The target was Coenzyme Q-binding protein COQ10 START domain-containing protein.

Target sequence: MAGHTDNHIVIDAPLDLVWEMTNDVPNWPALFSEYASAEVLERDGDTVTFRLTMHPDEDGQVWSWVSKRTPDRDSRTVRAERVETGPFEFMHIFWEYTGEPGGGVRMRWVQDFHMKPAAPVDDEQMTAHLNRNTAVQMALIKDKVEAAAHAVTG

Starting nanobody, numbered sequentially rather than by an antibody scheme: DVQLVESGGGLVQAGGSLRLSCAASGFGSNTILIYWGRQAPGKGREWVSGILVDSGSTYYADSVKGRFTISRDNAKNTLYLQMNNLKPEDTALYYCARWNDGSSGNTYWGQGTQVTVSS

All structures and outcomes were computed predictions, and none was confirmed by experiment.

## Mutant 1: N30D

Relative to the starting design, the first template, N30D was predicted to bind worse. In CDR1, N30 had rested against target M54 and W63 and hydrogen-bonded to the backbone of target H55. The mutant could not be placed reliably, but aspartate lacks the amide hydrogens of asparagine and may have been unable to keep that bond.

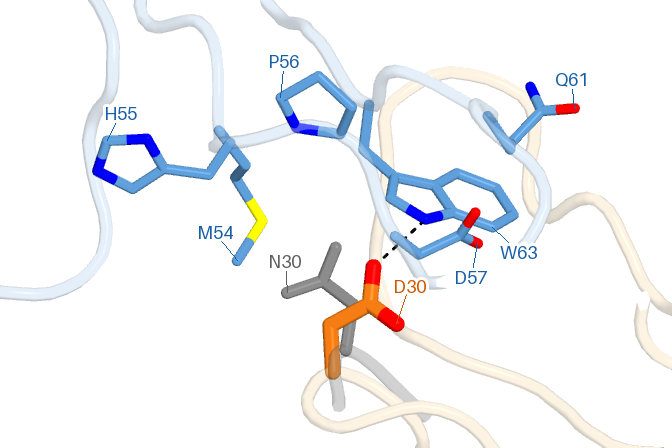
N30D near target M54, H55, D57 and W63, with the old side chain gray, the new one orange and target residues blue. Throughout, dashed lines are the polar contacts of just the one model drawn; the discussion ignores those that don't recur across predictions.

## Mutant 2: D54S/N100Y

Taken as a pair, D54S/N100Y appeared to disfavor predicted binding. D54 in CDR2 had formed a salt bridge with target R132 and a hydrogen bond with target H129, while N100 in CDR3 lay against target W63. No dependable pose emerged, and either the lost charge or the added bulk could have been responsible.

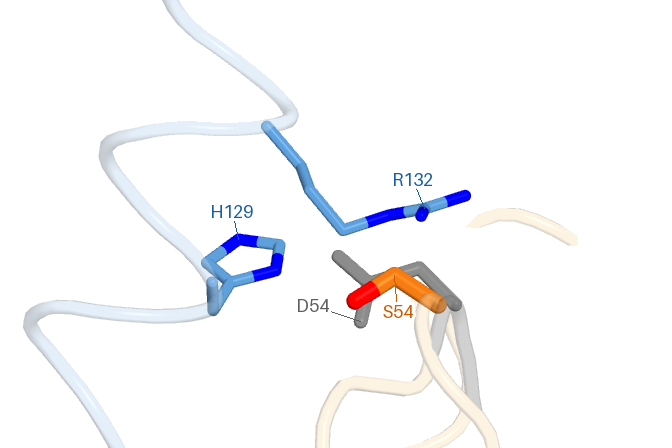
D54S, overlaid on the template's pose, beside target H129 and R132.

## Mutant 3: G28H/L33F

As modelled, G28H/L33F left the nanobody worse at binding the target. In CDR1, the G28 backbone had hydrogen-bonded to target E58, and L33 had touched target P120 and V121. Either larger residue might have crowded the loop, although the mutant's placement was too uncertain to show this.

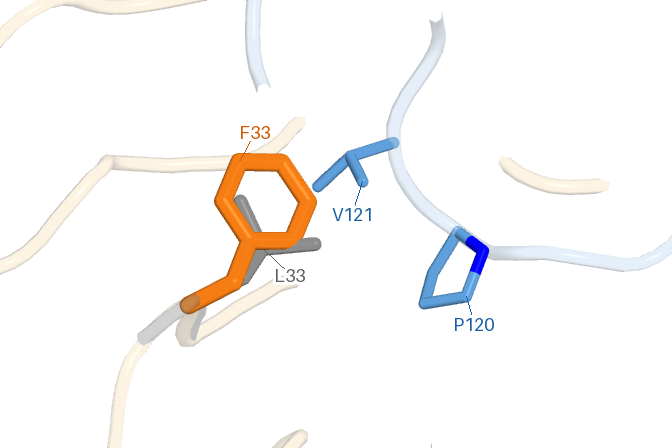
L33F, overlaid on the template's pose, beside target P120 and V121.

## Mutant 4: Y35M

The computed effect of Y35M was reduced target engagement. Y35 in CDR1 had lain against target P120. The new contacts were unresolved, but aromatic rings pair well with proline, and flexible methionine plausibly offered a poorer surface.

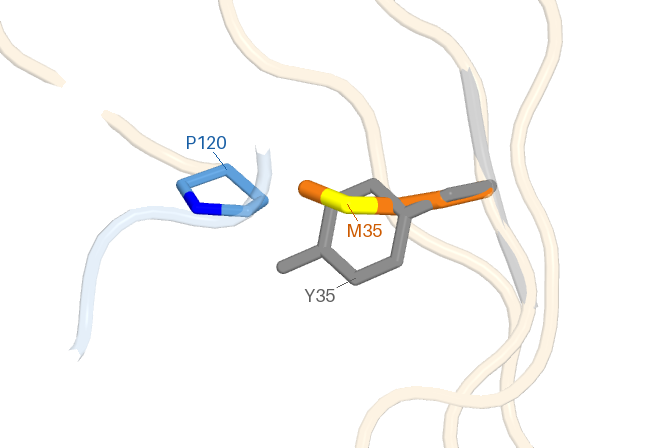
Y35M, superimposed on the template's pose, with target P120.

## Mutant 5: L52T

Once the binder acquired L52T, the complex was expected to be less stable. L52 in CDR2 had leaned on Q125 in a target helix. The shorter threonine may have failed to reach it, though there was no trustworthy pose to confirm this.

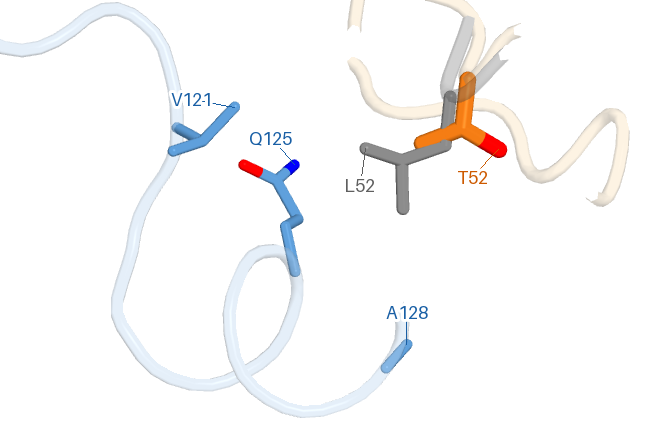
L52T, superimposed on the template's pose, with target V121, Q125 and A128.

## Mutant 6: I32T

Compared with the template, I32T was predicted to bind more weakly. I32 in CDR1 had contacted target H129. Threonine keeps the branched shape but has less nonpolar surface, a possible explanation that the poorly defined complex left open.

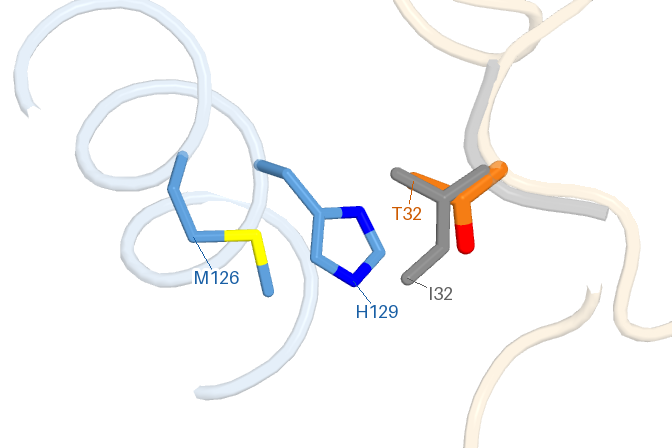
I32T, placed on the template's pose, near target M126 and H129.

## Mutant 7: S29T/D101S

Taken together, S29T/D101S appeared to work against binding in the prediction. The backbone of S29 in CDR1 had bonded to target E58. D101 in CDR3 had held target R82 through a salt bridge and a backbone hydrogen bond, and touched target F88 and M126. Serine offers neither the charge nor the reach of aspartate, but with two edits and no reliable pose, the cause remained unassigned. The starting design was still the template.

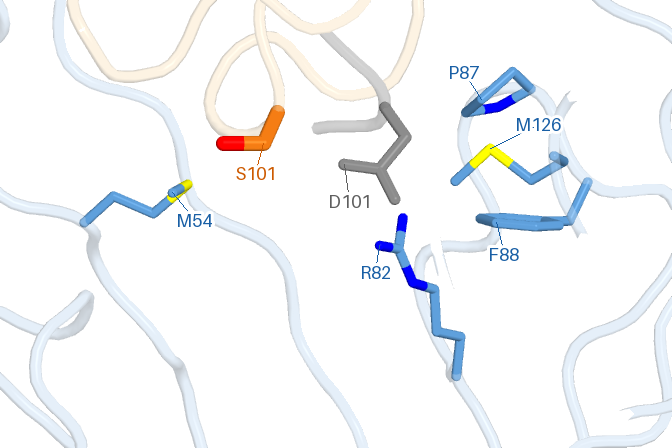
D101S, placed on the template's pose, near target R82, F88 and M126.

## Mutant 8: G102Y

In the model, G102Y made the nanobody better at binding. G102 in CDR3 had only grazed the target, whereas tyrosine settled against target M54, W63 and W65 and hydrogen-bonded to target E34. Covering these hydrophobic strand residues apparently outweighed two losses, the bond from binder S29 to target E58 and the contact of binder N30 with target M54. The mutant became the template.

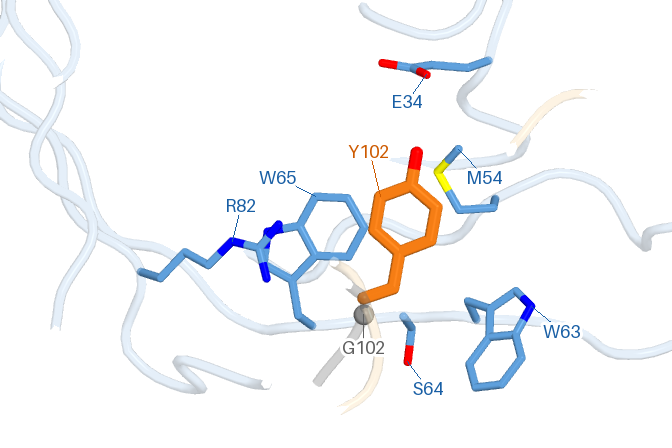
G102Y among target E34, M54, W63 and W65.

## Mutant 9: S104D

With S104D, computed target engagement improved over the template. This CDR3 position kept its contact with target G86 and gained a salt bridge with target K116, while binder D101 lost its salt bridge with target R82. The exchange of ion pairs may have been favorable on balance, and S104D was carried forward with G102Y.

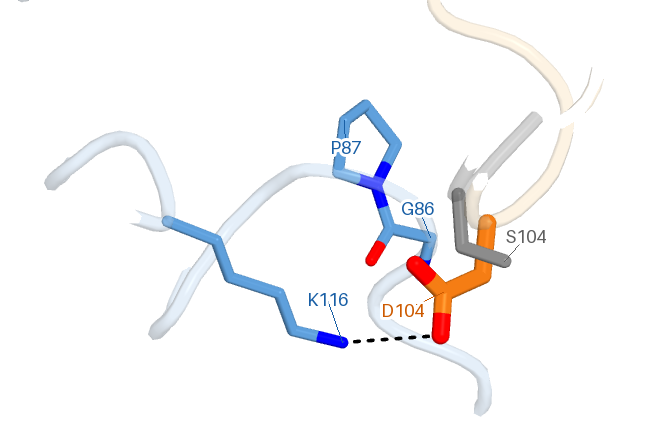
S104D with target G86, P87 and K116.

## Mutant 10: D54E/Y108N

When the binder carried D54E/Y108N, a less stable complex was predicted. E54 preserved the aspartate's interactions with target H129 and R132. In CDR3, however, N108 scarcely reached target Q61 and W63, against which tyrosine had rested. Binder N100 gained a contact with target W63. The lost aromatic packing was a plausible cause, but neither edit was tested alone, and neither was kept.

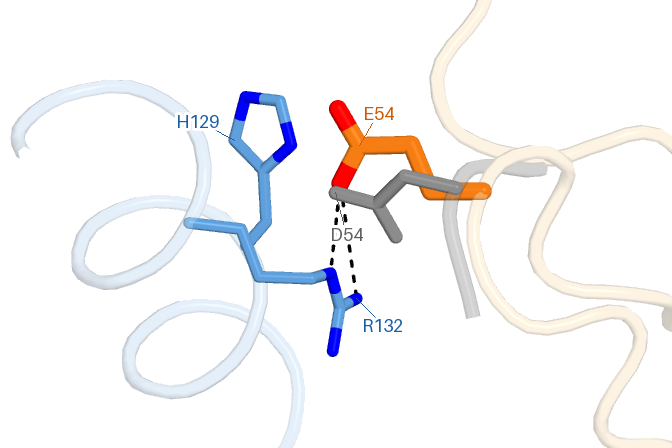
D54E with target H129 and R132.

## Mutant 11: L52F/Y102F

Relative to the template, L52F/Y102F was predicted to bind far better. L52 had only skimmed the target in this template, whereas F52 lay against target V121, Q125 and H129. F102 retained the tyrosine's packing with target M54, W63 and W65 and its backbone bond to target R82. Elsewhere, binder N30 gained hydrogen bonds and packing with target D57, and binder D54 stopped packing against target R132.

The contacts suggested that the ring at position 52 filled unused space beside the helix and that the hydroxyl at 102 was dispensable, although the two contributions were not separated. Both edits entered the template.

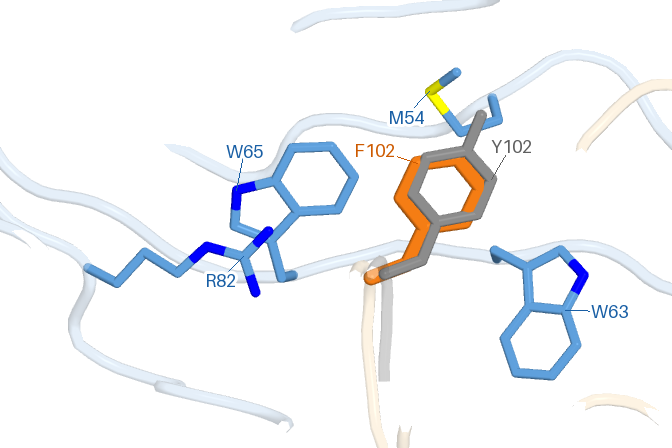
Y102F among target M54, W63, W65 and R82.

## Mutant 12: N100W

Taken on its own, N100W appeared to disfavor modelled binding and was dropped. Tryptophan packed against target W63, which asparagine had hardly touched in this template. However, target D57 lost its hydrogen bonds with binder N30 and its salt bridge with binder R98. The bulky ring may have gained its contact at the expense of this polar network.

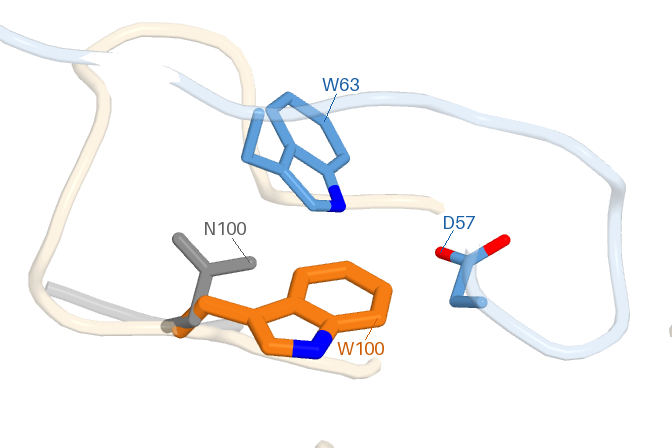
N100W near target D57 and W63.

## Mutant 13: Y59A

As modelled, Y59A left the nanobody far worse at binding. Y59 in CDR2 had covered target P120, V121 and Q125 and hydrogen-bonded to the P120 backbone. Alanine kept only a glancing contact with Q125. The tyrosine, which was retained, probably mattered because it spanned both the target loop and the adjoining helix.

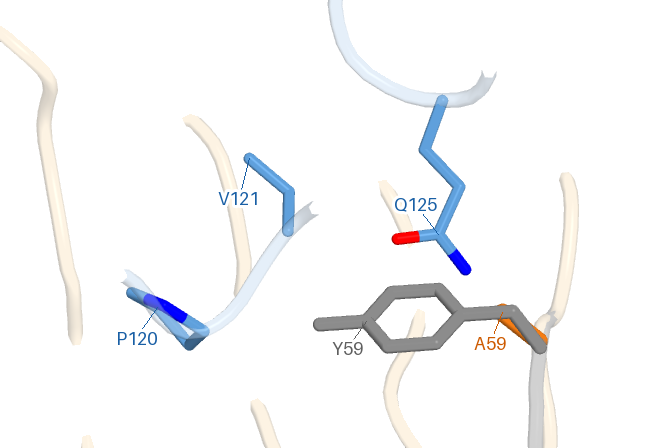
Y59A beside target P120, V121 and Q125.

## Mutant 14: W99Y

The predicted effect of W99Y was a large reduction in target engagement. W99 in CDR3 had contacted target P87, M115, P120, V121 and M126. Tyrosine reached only the prolines, and binder D101 also lost contact with target M126. This hydrophobic site seemed to need the broader indole ring, and W99 stayed.

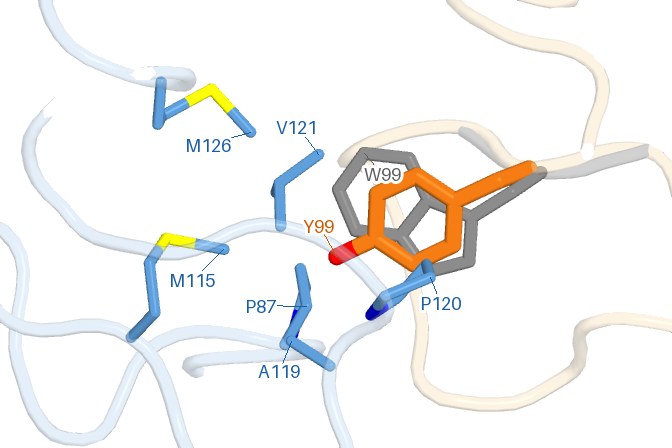
W99Y among target P87, M115, P120, V121 and M126.

## Mutant 15: G28R/T107L

With G28R/T107L in the binder, the complex was expected to lose stability. Where glycine had made little contact, R28 touched target E58 and formed a salt bridge with target D59. In CDR3, L107 did not maintain the threonine's contact with target W63, and binder N30 lost its hold on target D57. The new ion pair apparently did not repay these losses, and neither edit was adopted.

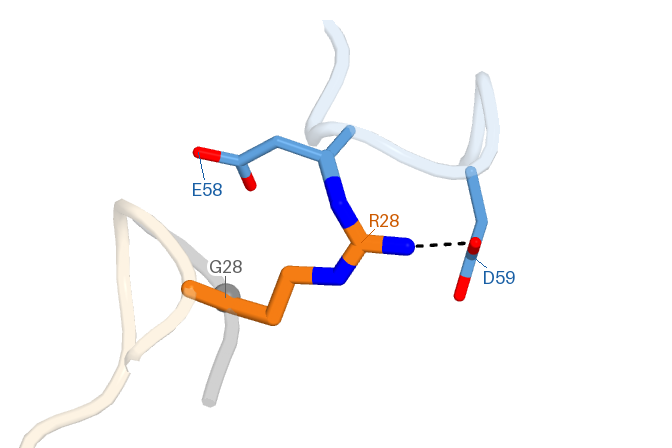
G28R beside target E58 and D59.

## Mutant 16: F52T

Against the template, F52T was predicted to bind far worse. The ring's packing with target V121, Q125 and H129 disappeared, and threonine found no lasting partner. Binder N30 again lost its interactions with target D57, although binder D54 regained packing with target R132. Together with L52T, this suggested that position 52 needed a large nonpolar side chain, and F52 was kept.

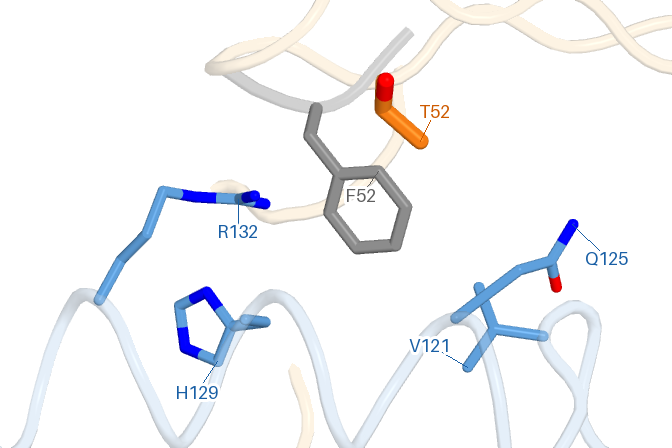
F52T near target V121, Q125, H129 and R132.

## Mutant 17: D54W

By itself, D54W appeared strongly unfavorable to predicted binding and was discarded. Tryptophan lay against target R132 but could not replace the salt bridge. Binder S55 also lost its hydrogen bond to that arginine, while binder L33 and F52 lost contact with target V121 and H129, respectively. Both the missing charge and the disturbance of neighbors probably contributed.

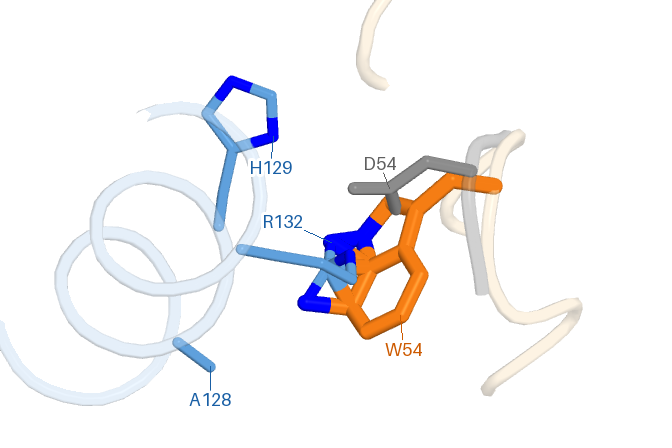
D54W beside target A128, H129 and R132.

## What the predictions favored

The best design was mutant 11, which differed from the start by L52F/G102F/S104D. It was predicted to bind far better than the start, with a confidently modelled interface.

Final sequence: DVQLVESGGGLVQAGGSLRLSCAASGFGSNTILIYWGRQAPGKGREWVSGIFVDSGSTYYADSVKGRFTISRDNAKNTLYLQMNNLKPEDTALYYCARWNDFSDGNTYWGQGTQVTVSS

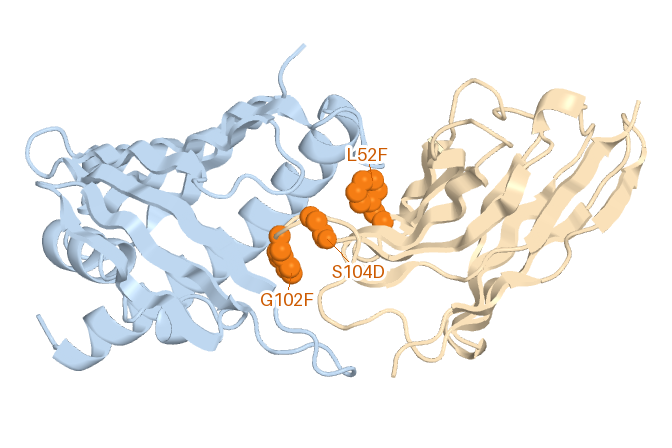
The whole final complex, with the target pale blue, the binder pale orange and the side chains that differ from the start as orange spheres.

The predictions favored a binder built around aromatic side chains. Binder W99 occupied the hydrophobic site formed by target P87, M115, P120, V121 and M126, while binder F52 and Y59 covered the target surface from P120 to H129. A smaller residue at any of these positions carried a large predicted cost. At binder position 102, an aromatic ring was preferred to glycine against target M54, W63 and W65, with no evident need for a hydroxyl.

Around these rings, the favored design matched the target's charges, with binder D54 facing target R132, binder R98 facing target D57 and D59, and an aspartate at binder position 104 near target K116. At binder position 30, beside the target's acidic loop, neutral asparagine was preferred to aspartate. The predictions argued against trading I32 for a smaller polar residue, removing the ring of Y35, or introducing tryptophan at binder positions 54 and 100. They also cautioned against judging an edit by its new contact alone, since added packing or an extra salt bridge could accompany weaker predicted binding when the bonds around target D57 were lost.